# Mutating a helical minibinder against Mucin-6

The starting design was an 89-residue minibinder that rested mainly on its third helix against human Mucin-6 (MUC6), with the first helix adding polar contacts. All structures and binding effects described here were predicted by computation, and none was measured in a laboratory.

Target sequence: GHCSLEGGSFVTTFDARPYRFHGTCTYILLQSPQLPEDGALMAVYDKSGVSHSETSLVAVVYLSRQDKIVISQDEVVTNNGEAKWLPYKTRNITVFRQTSTHLQMATSFGLELVVQLRPIFQAYVTVGPQFRGQTRGLCGNFNGDTTDDFTTSMGIAEGTASLFVDSWRAGNCPAALERETDPCS

Starting binder sequence: DTLREEAERLYSEARKLMEEAIRAFEAGNFEEAFRLAMEAGRLITEAIRLAAEAIKEGDTDPWTILLLRYAEWLAEIVEEFIERVAEEL

Predicted complex (target, then binder):
């Protein structure tokens, strides 16, 4: 399964459903019982001042009970707040420079993340077949059916991306529809 | 952090109880499976309440929100399991 975060907040789910949103928050991209230690992949968006999109991806975070790995647009990789030289390896995770413009996080549990640093900060998520039907978050539920990919954190399938995306916020941030009236963290 | 820590402890215990409940169900001990699942449901309901309260009181740590999302997902699983076990009683 493949999920992509491209351009000005464009997302394509594991079931190939494309959507766009405007938000300045941390969002849960992928949670699954297949991720060890209650892990999740998260995406951080902020105002870009670029074109009409208003927001763009600024970091990707892998968070679990053991690790908080942050790959940010400033090209710094941290774990639990400490900067790490690449290649960086834990028991189950390796982060390394794939090319001059791309970093890769490879794992033993079927999750792979490729981050394009330049010219635009973008991310590409790949999960193995064991994740089929066992994901939630902005990347959808990976069940082969695009009609329920907008399933909220409460388990309700929505018809619009904005309600779906807002349900997956992982921070005290205004909803996407309200972002122009309140600051985001 | 005490609300988040308590929520995390209750969530972890609820997971253990559900593992035991599933094993009891597979062994045909439906009354025990039901009791264990009901207790897991009680703990996860309180874990959800505590995590939500922590967030309401200003806990902005993404871990707290992730914990809430996992607790909510487990609650759905527990509810479905209880209904399944009740059919066997």
């Amino acid at each position: 399964g493949h999920c992509s975060l491209e351009g000005g907040s464009f997302v394509t789910t594991f079931d190939a459903r494309p959507y766009r949103f405007h938000g300045t928050c941390t969002y849960i991209l992928l949670q699954s019982p297949q991720l060890p230690e209650d892990g999740a992949l998260m995406a951080v968006y902020d105002k870009s001042g670029v074109s009409h999109s208003e927001t763009s991806l600024v970091a990707v975070v892998y968070l679990s009970r053991q690790d908080k790995i942050v790959i940010s647009q400033d090209e710094v990789v941290t774990n639990n707040g400490e900067a790490k030289w690449l290649p960086y390896k834990t028991r189950n995770i390796t982060v390394f420079r794939q090319t001059s413009t791309h970093l890769q996080m490879a794992t033993s549990f079927g999750l792979e993340l490729v981050v394009q640093l330049r010219p635009i900060f973008q991310a590409y998520v790949t999960v193995g077949p064991q994740f089929r039907g066992q994901t939630r978050g902005l990347c959808g539920n990976f069940n082969g059916d695009t009609t329920d990919d907008f399933t909220t954190s409460m388990g309700i399938a929505e018809g619009t991306a904005s309600l779906f995306v807002d349900s997956w916020r992982a921070g005290n941030c205004p909803a996407a529809l309200e972002r122009e009236t309140d600051p985001c963290s | 952090d005490t609300l988040r820590e308590e929520a995390e402890r209750l969530y972890s215990e609820a997971r253990k109880l559900m593992e035991e409940a599933i094993r009891a169900f597979e062994a045909g001990n439906f009354e025990e499976a039901f009791r264990l699942a009901m207790e897991a449901g009680r703990l996860i309901t309180e874990a959800i309440r505590l995590a939500a309260e922590a967030i309401k009181e200003g806990d902005t740590d993404p871990w707290t929100i992730l914990l809430l999302r996992y607790a909510e997902w487990l609650a759905e699983i527990v509810e479905e399991f209880i209904e399944r076990v009740a059919e066997e009683l």

Along helix 3, the binder's Pro62, Trp63 and Leu66 covered a nonpolar patch formed by target Ala40, Met42 and Leu63. Binder Ile65 lay against target Ala170 and Gly171, and binder Arg69 reached target Trp168. Farther along, the binder's Tyr70 and Trp73 met the target loop around Gln31 and Ser32, and its Glu76 paired with target Arg136. From helix 1, Glu8 and Ser12 engaged target Arg65, while Tyr11 and Arg15 engaged target Asp38.

Each trial mutated the parent, meaning the best design up to that point.

## Trial 1: Positions 4 and 12

Tryptophan in place of Arg4, with aspartate in place of Ser12, was predicted to be tolerated, without gain. Neither residue at position 4 held a steady target contact. Asp12 turned serine's hydrogen bond with target Arg65 into a salt bridge, but also brought negative charge near target Asp38, so attraction and repulsion may have partly cancelled. The starting design remained the parent.

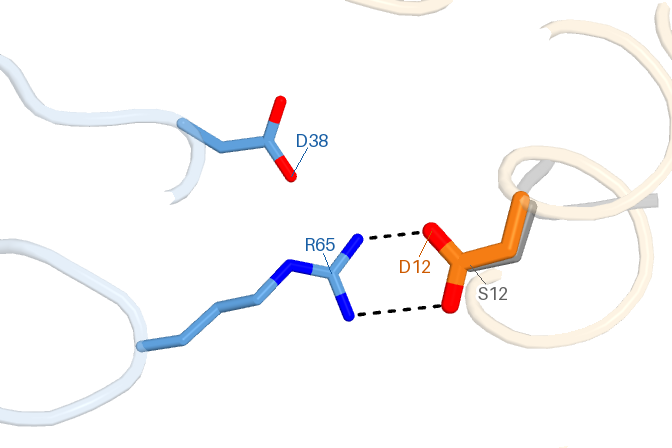
Aspartate in place of Ser12 near target Asp38 and Arg65, with the old side chain gray, the new one orange and target residues blue. Each close-up shows one of several predicted models, with close polar atoms joined by dashes; a bond that most other predictions lack is treated as absent in the text.

## Trial 2: Positions 8 and 12

Glutamine in place of Glu8 and aspartate in place of Ser12 were expected to enhance affinity slightly. Neutral Gln8 only grazed target Arg65, and the salt bridge passed to Asp12, again close to target Asp38. Binder Trp63 lost its contact with that aspartate. These exchanges did not clearly explain the small gain, but both mutations were carried forward.

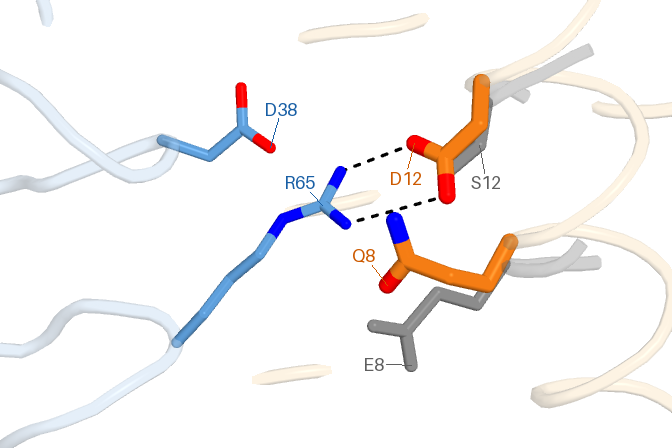
Glutamine in place of Glu8 and aspartate in place of Ser12, with target Asp38 and Arg65.

## Trial 3: Positions 8 and 66

Glutamate in place of Gln8, combined with isoleucine in place of Leu66, was predicted to be damaging. Glu8 recovered its salt bridge with target Arg65. Ile66 kept leucine's contacts with target Ala40 and Met42, adding target Ile28 and a backbone hydrogen bond to target Gln31. Binder Trp63 traded target Ser64 for Asp38. Added contacts thus did not guarantee improvement. Isoleucine branches near the backbone and may have suited the helix less well, though it was not tested alone.

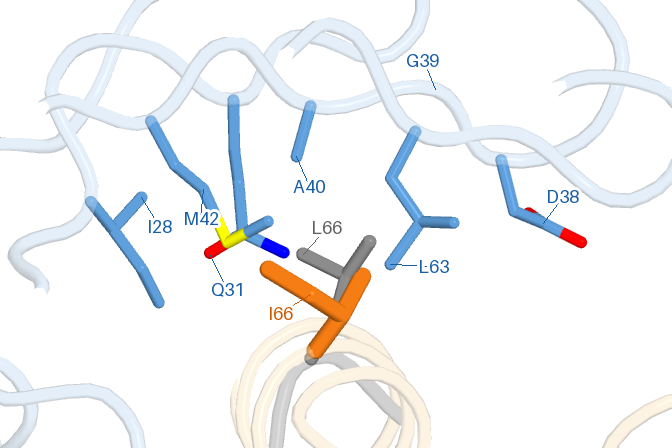
Isoleucine in place of Leu66, among target residues including Ile28, Gln31, Ala40 and Met42.

## Trial 4: Positions 8 and 77

With glutamate in place of Gln8 and leucine in place of Ile77, the predicted effect was probably damaging. Glu8 again paired with target Arg65, and binder Trp63 made the same trade as before. Position 77 had no lasting target contact with either side chain, leaving the likely loss unexplained. The parent was retained.

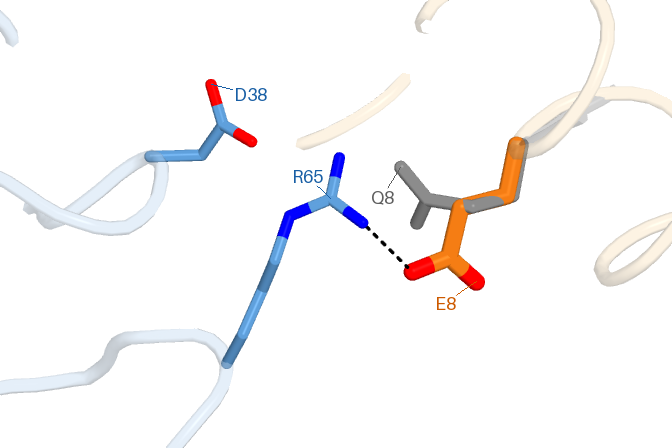
Glutamate in place of Gln8, beside target Asp38 and Arg65.

## Trial 5: Positions 8 and 67

Pairing glutamate in place of Gln8 with phenylalanine in place of Leu67 was expected to reduce affinity. This time Glu8 found no steady partner, although binder Trp63 regained target Asp38. Neither Leu67 nor Phe67 engaged the target consistently. The larger ring may have disturbed the binder's own packing, which target contacts could not show. Neither mutation was kept.

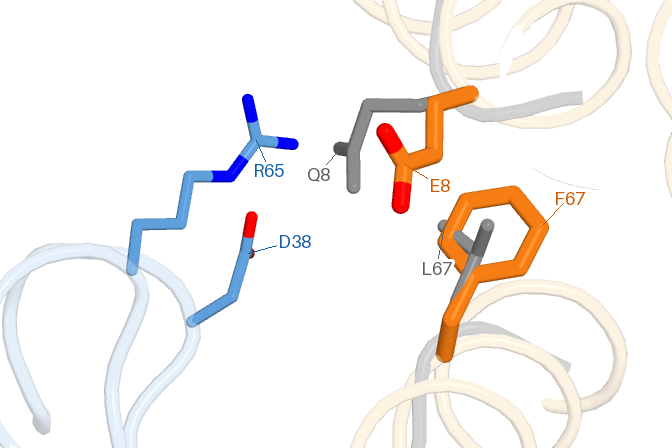
Glutamate in place of Gln8 and phenylalanine in place of Leu67, with target Asp38 and Arg65.

## Trial 6: Positions 8 and 60

Glutamate in place of Gln8, together with aspartate in place of Thr60, was predicted to be advantageous. Glu8 restored the salt bridge to target Arg65. In the loop before helix 3, Thr60 had brushed target Gly171 and Asn172, whereas Asp60 made no steady contact. The same bridge had appeared in unsuccessful trials, so it was no assurance of a gain. Aspartate often stabilizes the start of a helix and might have helped that way. Both mutations entered the parent, joining Asp12.

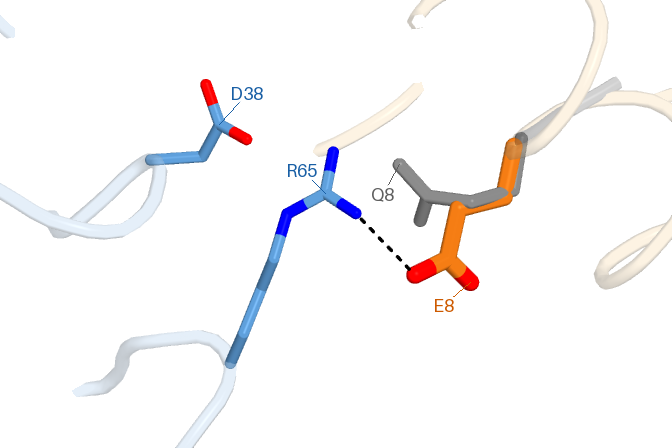
Glutamate in place of Gln8, shown with target Asp38 and Arg65.

## Trial 7: Positions 8 and 60

Leucine in place of Glu8 and threonine in place of Asp60 were expected to leave affinity about unchanged. Leu8 gave up the salt bridge and scarcely reached target Arg65, while Thr60 lightly touched target Asn172. Apparently neither acid was indispensable, at least in this combination. The parent kept both.

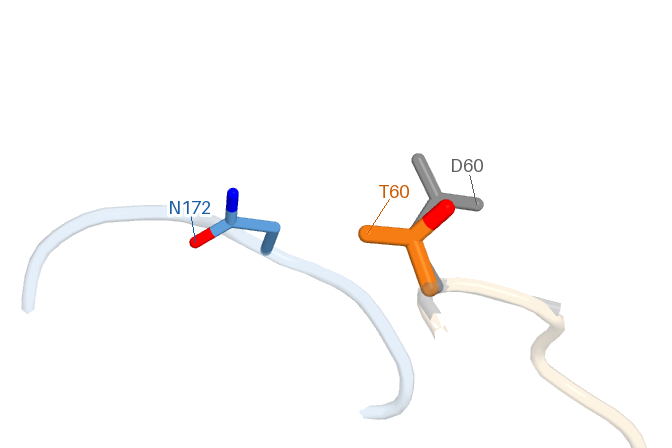
Threonine in place of Asp60, near target Asn172.

## Trial 8: Position 76

Aspartate in place of Glu76 was predicted to be tolerated but brought no advantage. The shorter acid still formed the salt bridge with target Arg136, suggesting some freedom in side-chain length. Elsewhere, binder Asp60 gained contact with target Asn172, and binder Ile65 lost target Gly171. Glu76 stayed.

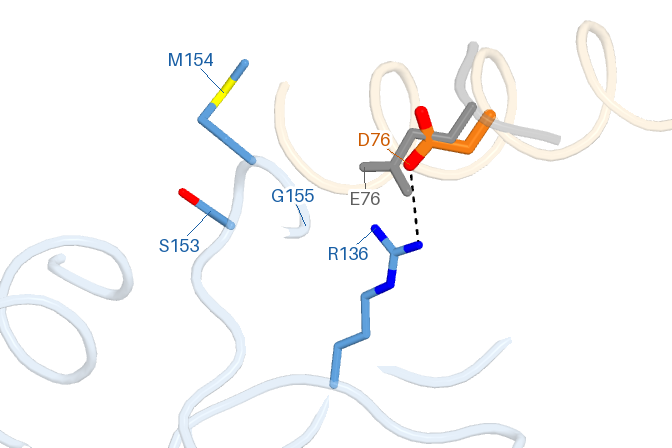
Aspartate in place of Glu76, with target Arg136, Ser153, Met154 and Gly155.

## Trial 9: Positions 60 and 64

Threonine in place of Asp60 plus alanine in place of Thr64 was expected to reduce affinity sharply. Neither position contacted the target steadily before or after, yet binder Pro62 lost target Met42, and binder Ile65 lost target Gly171. The pair may have shifted the beginning of helix 3, and it was discarded.

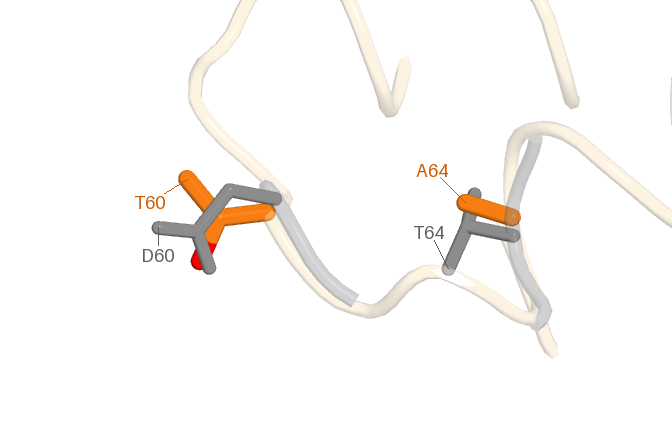
Threonine in place of Asp60 and alanine in place of Thr64, with no target residue near enough to draw.

## Trial 10: Positions 60 and 72

Threonine in place of Asp60, now with leucine in place of Glu72, was predicted to be severely damaging. Glu72 had only skimmed target Ser153 and Met154. The variant could not be placed reliably on the target, so there were no new contacts to interpret. Thr60 had been tolerated in trial 7, which cast suspicion on Leu72 without isolating it. The parent stood.

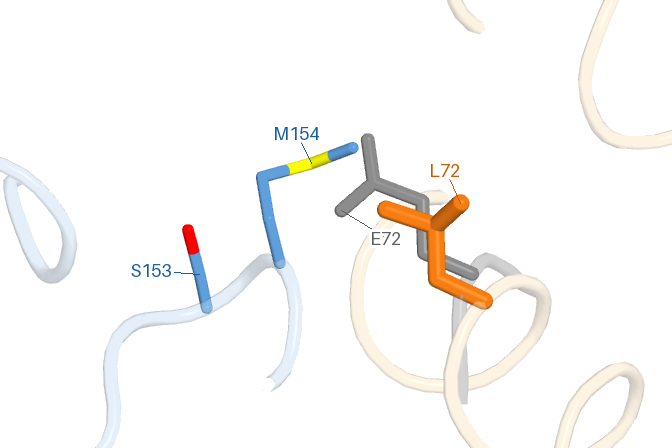
Leucine in place of Glu72, near target Ser153 and Met154.

## Trial 11: Positions 57, 59 and 60

Lysine in place of Glu57, serine in place of Asp59 and glutamate in place of Asp60 were together predicted to be neutral. Positions 57 and 59 remained without steady target contacts. The longer Glu60 reached target Asn172 and hydrogen-bonded to it, while binder Glu8 lost its salt bridge with target Arg65. None of these mutations was adopted.

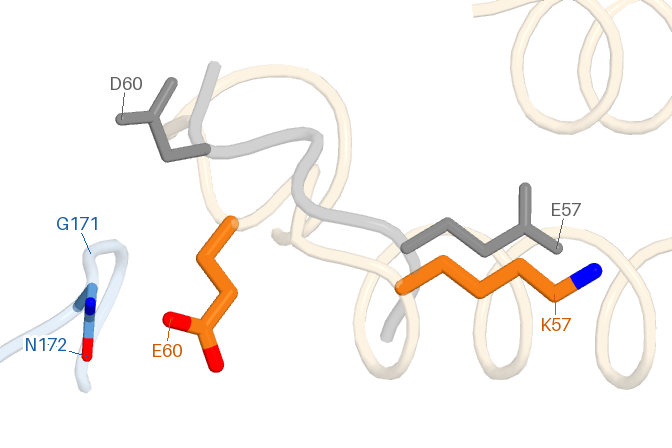
Glutamate in place of Asp60 and lysine in place of Glu57, with target Gly171 and Asn172.

## Trial 12: Positions 45 and 65

Glutamate in place of Thr45 and phenylalanine in place of Ile65 were expected to enhance affinity greatly. Position 45, on helix 2, had no steady target contact in either form. Phe65 lay against target Ala170 and Gly171, as isoleucine had, and binder Asp60 gained contact with target Asn172. Alanine and glycine leave the backbone accessible, so a flat ring may have covered that loop better, although a contribution from Glu45 could not be excluded. This variant became the parent.

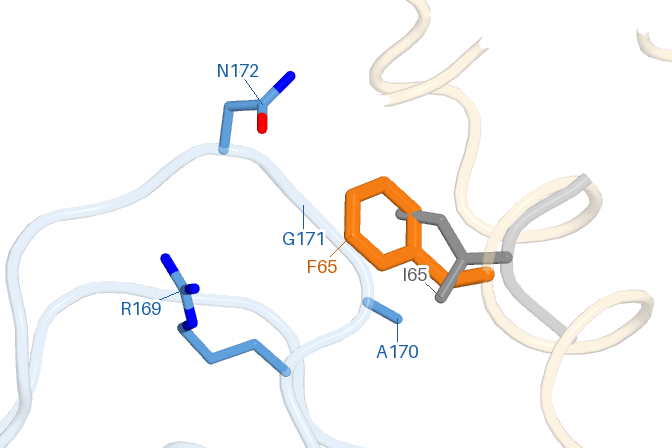
Phenylalanine in place of Ile65, with target Arg169, Ala170, Gly171 and Asn172.

## Trial 13: Position 58

Asparagine in place of Gly58 was predicted to be tolerated, with little change in affinity. Like glycine, it made only glancing contact with target Asn172. Binder Glu8 settled against target Arg65 without evident benefit, and Gly58 was retained.

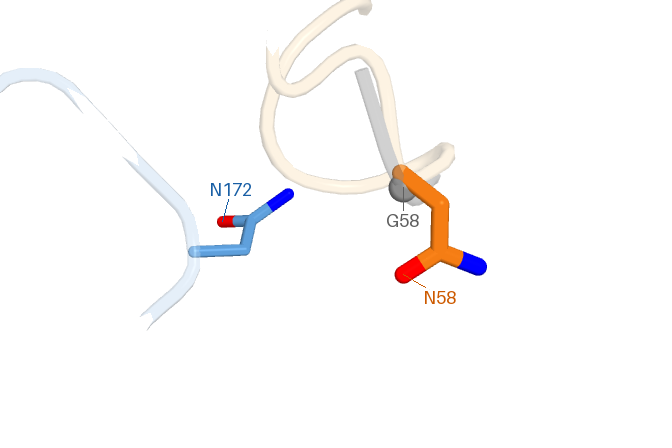
Asparagine in place of Gly58, near target Asn172.

## Trial 14: Position 70

Asparagine in place of Tyr70 was expected to reduce affinity slightly. Tyrosine had rested against target Gln31, Ser32 and Asp38 and hydrogen-bonded to the backbone of target Ser32 and Gly39. Asn70 lost that packing but hydrogen-bonded to target Gln31 and the backbone of target Asp38, which may have softened the loss. Tyr70 was kept.

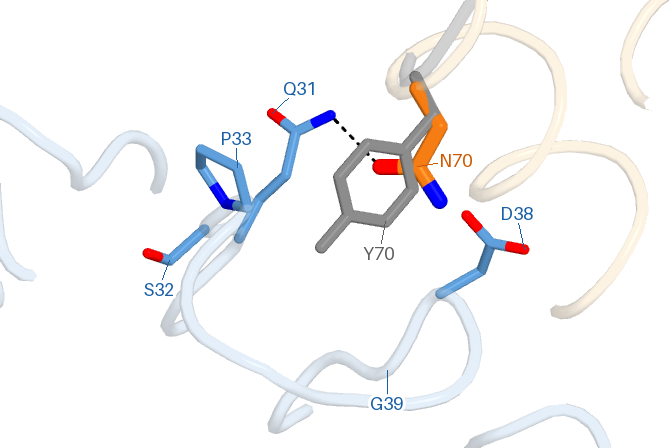
Asparagine in place of Tyr70, with target Gln31, Ser32, Pro33, Asp38 and Gly39.

## The final design and what the predictions favored

The best design came from trial 12, with a confidently modelled interface and a large predicted improvement over the start. It carried aspartate in place of Ser12, glutamate in place of Thr45, aspartate in place of Thr60 and phenylalanine in place of Ile65.

Final binder sequence: DTLREEAERLYDEARKLMEEAIRAFEAGNFEEAFRLAMEAGRLIEEAIRLAAEAIKEGDDDPWTFLLLRYAEWLAEIVEEFIERVAEEL

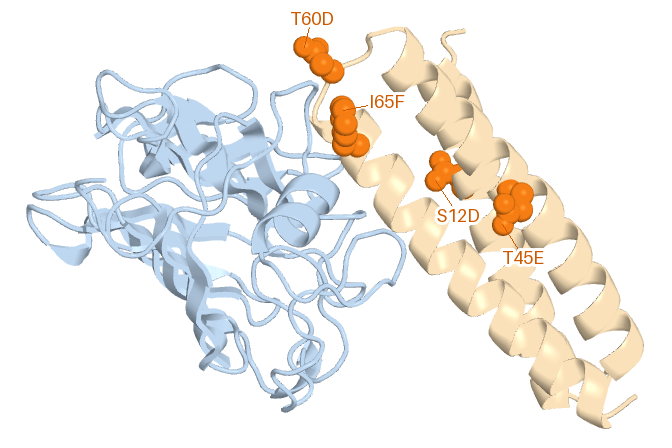
The final complex, with the target pale blue, the binder pale orange and side chains that differ from the start as orange spheres.

The predictions favored an interface carried by nonpolar and aromatic side chains on helix 3. The binder's Pro62, Trp63 and Leu66 covered the patch around target Met42, and its Tyr70 and Trp73 spread over the target's Gln31 loop. Binder Phe65, introduced alongside Glu45, laid a ring on target Ala170 and Gly171. Binder Arg69 combined packing with hydrogen bonds to target Ser153 and the backbone of target Ser167. Binder positions 62, 63, 69 and 73 were never varied, so their importance rested on contacts alone.

Around this core, the favored design offered acids at positions 8 and 12 to target Arg65, though the one at 8 was replaceable. Binder Tyr11 and Arg15 met target Asp38, and either acid at position 76 served target Arg136. Either acid also suited loop position 60.

The predictions disfavored Ala64 or Leu72 in the binder most strongly, each tested with Thr60. They also argued against Ile66, Phe67 and probably Leu77, each tested with Glu8, and mildly against exchanging the ring at position 70 for asparagine. Several of these positions made no steady target contact, so lying outside the interface did not make a position safe to mutate.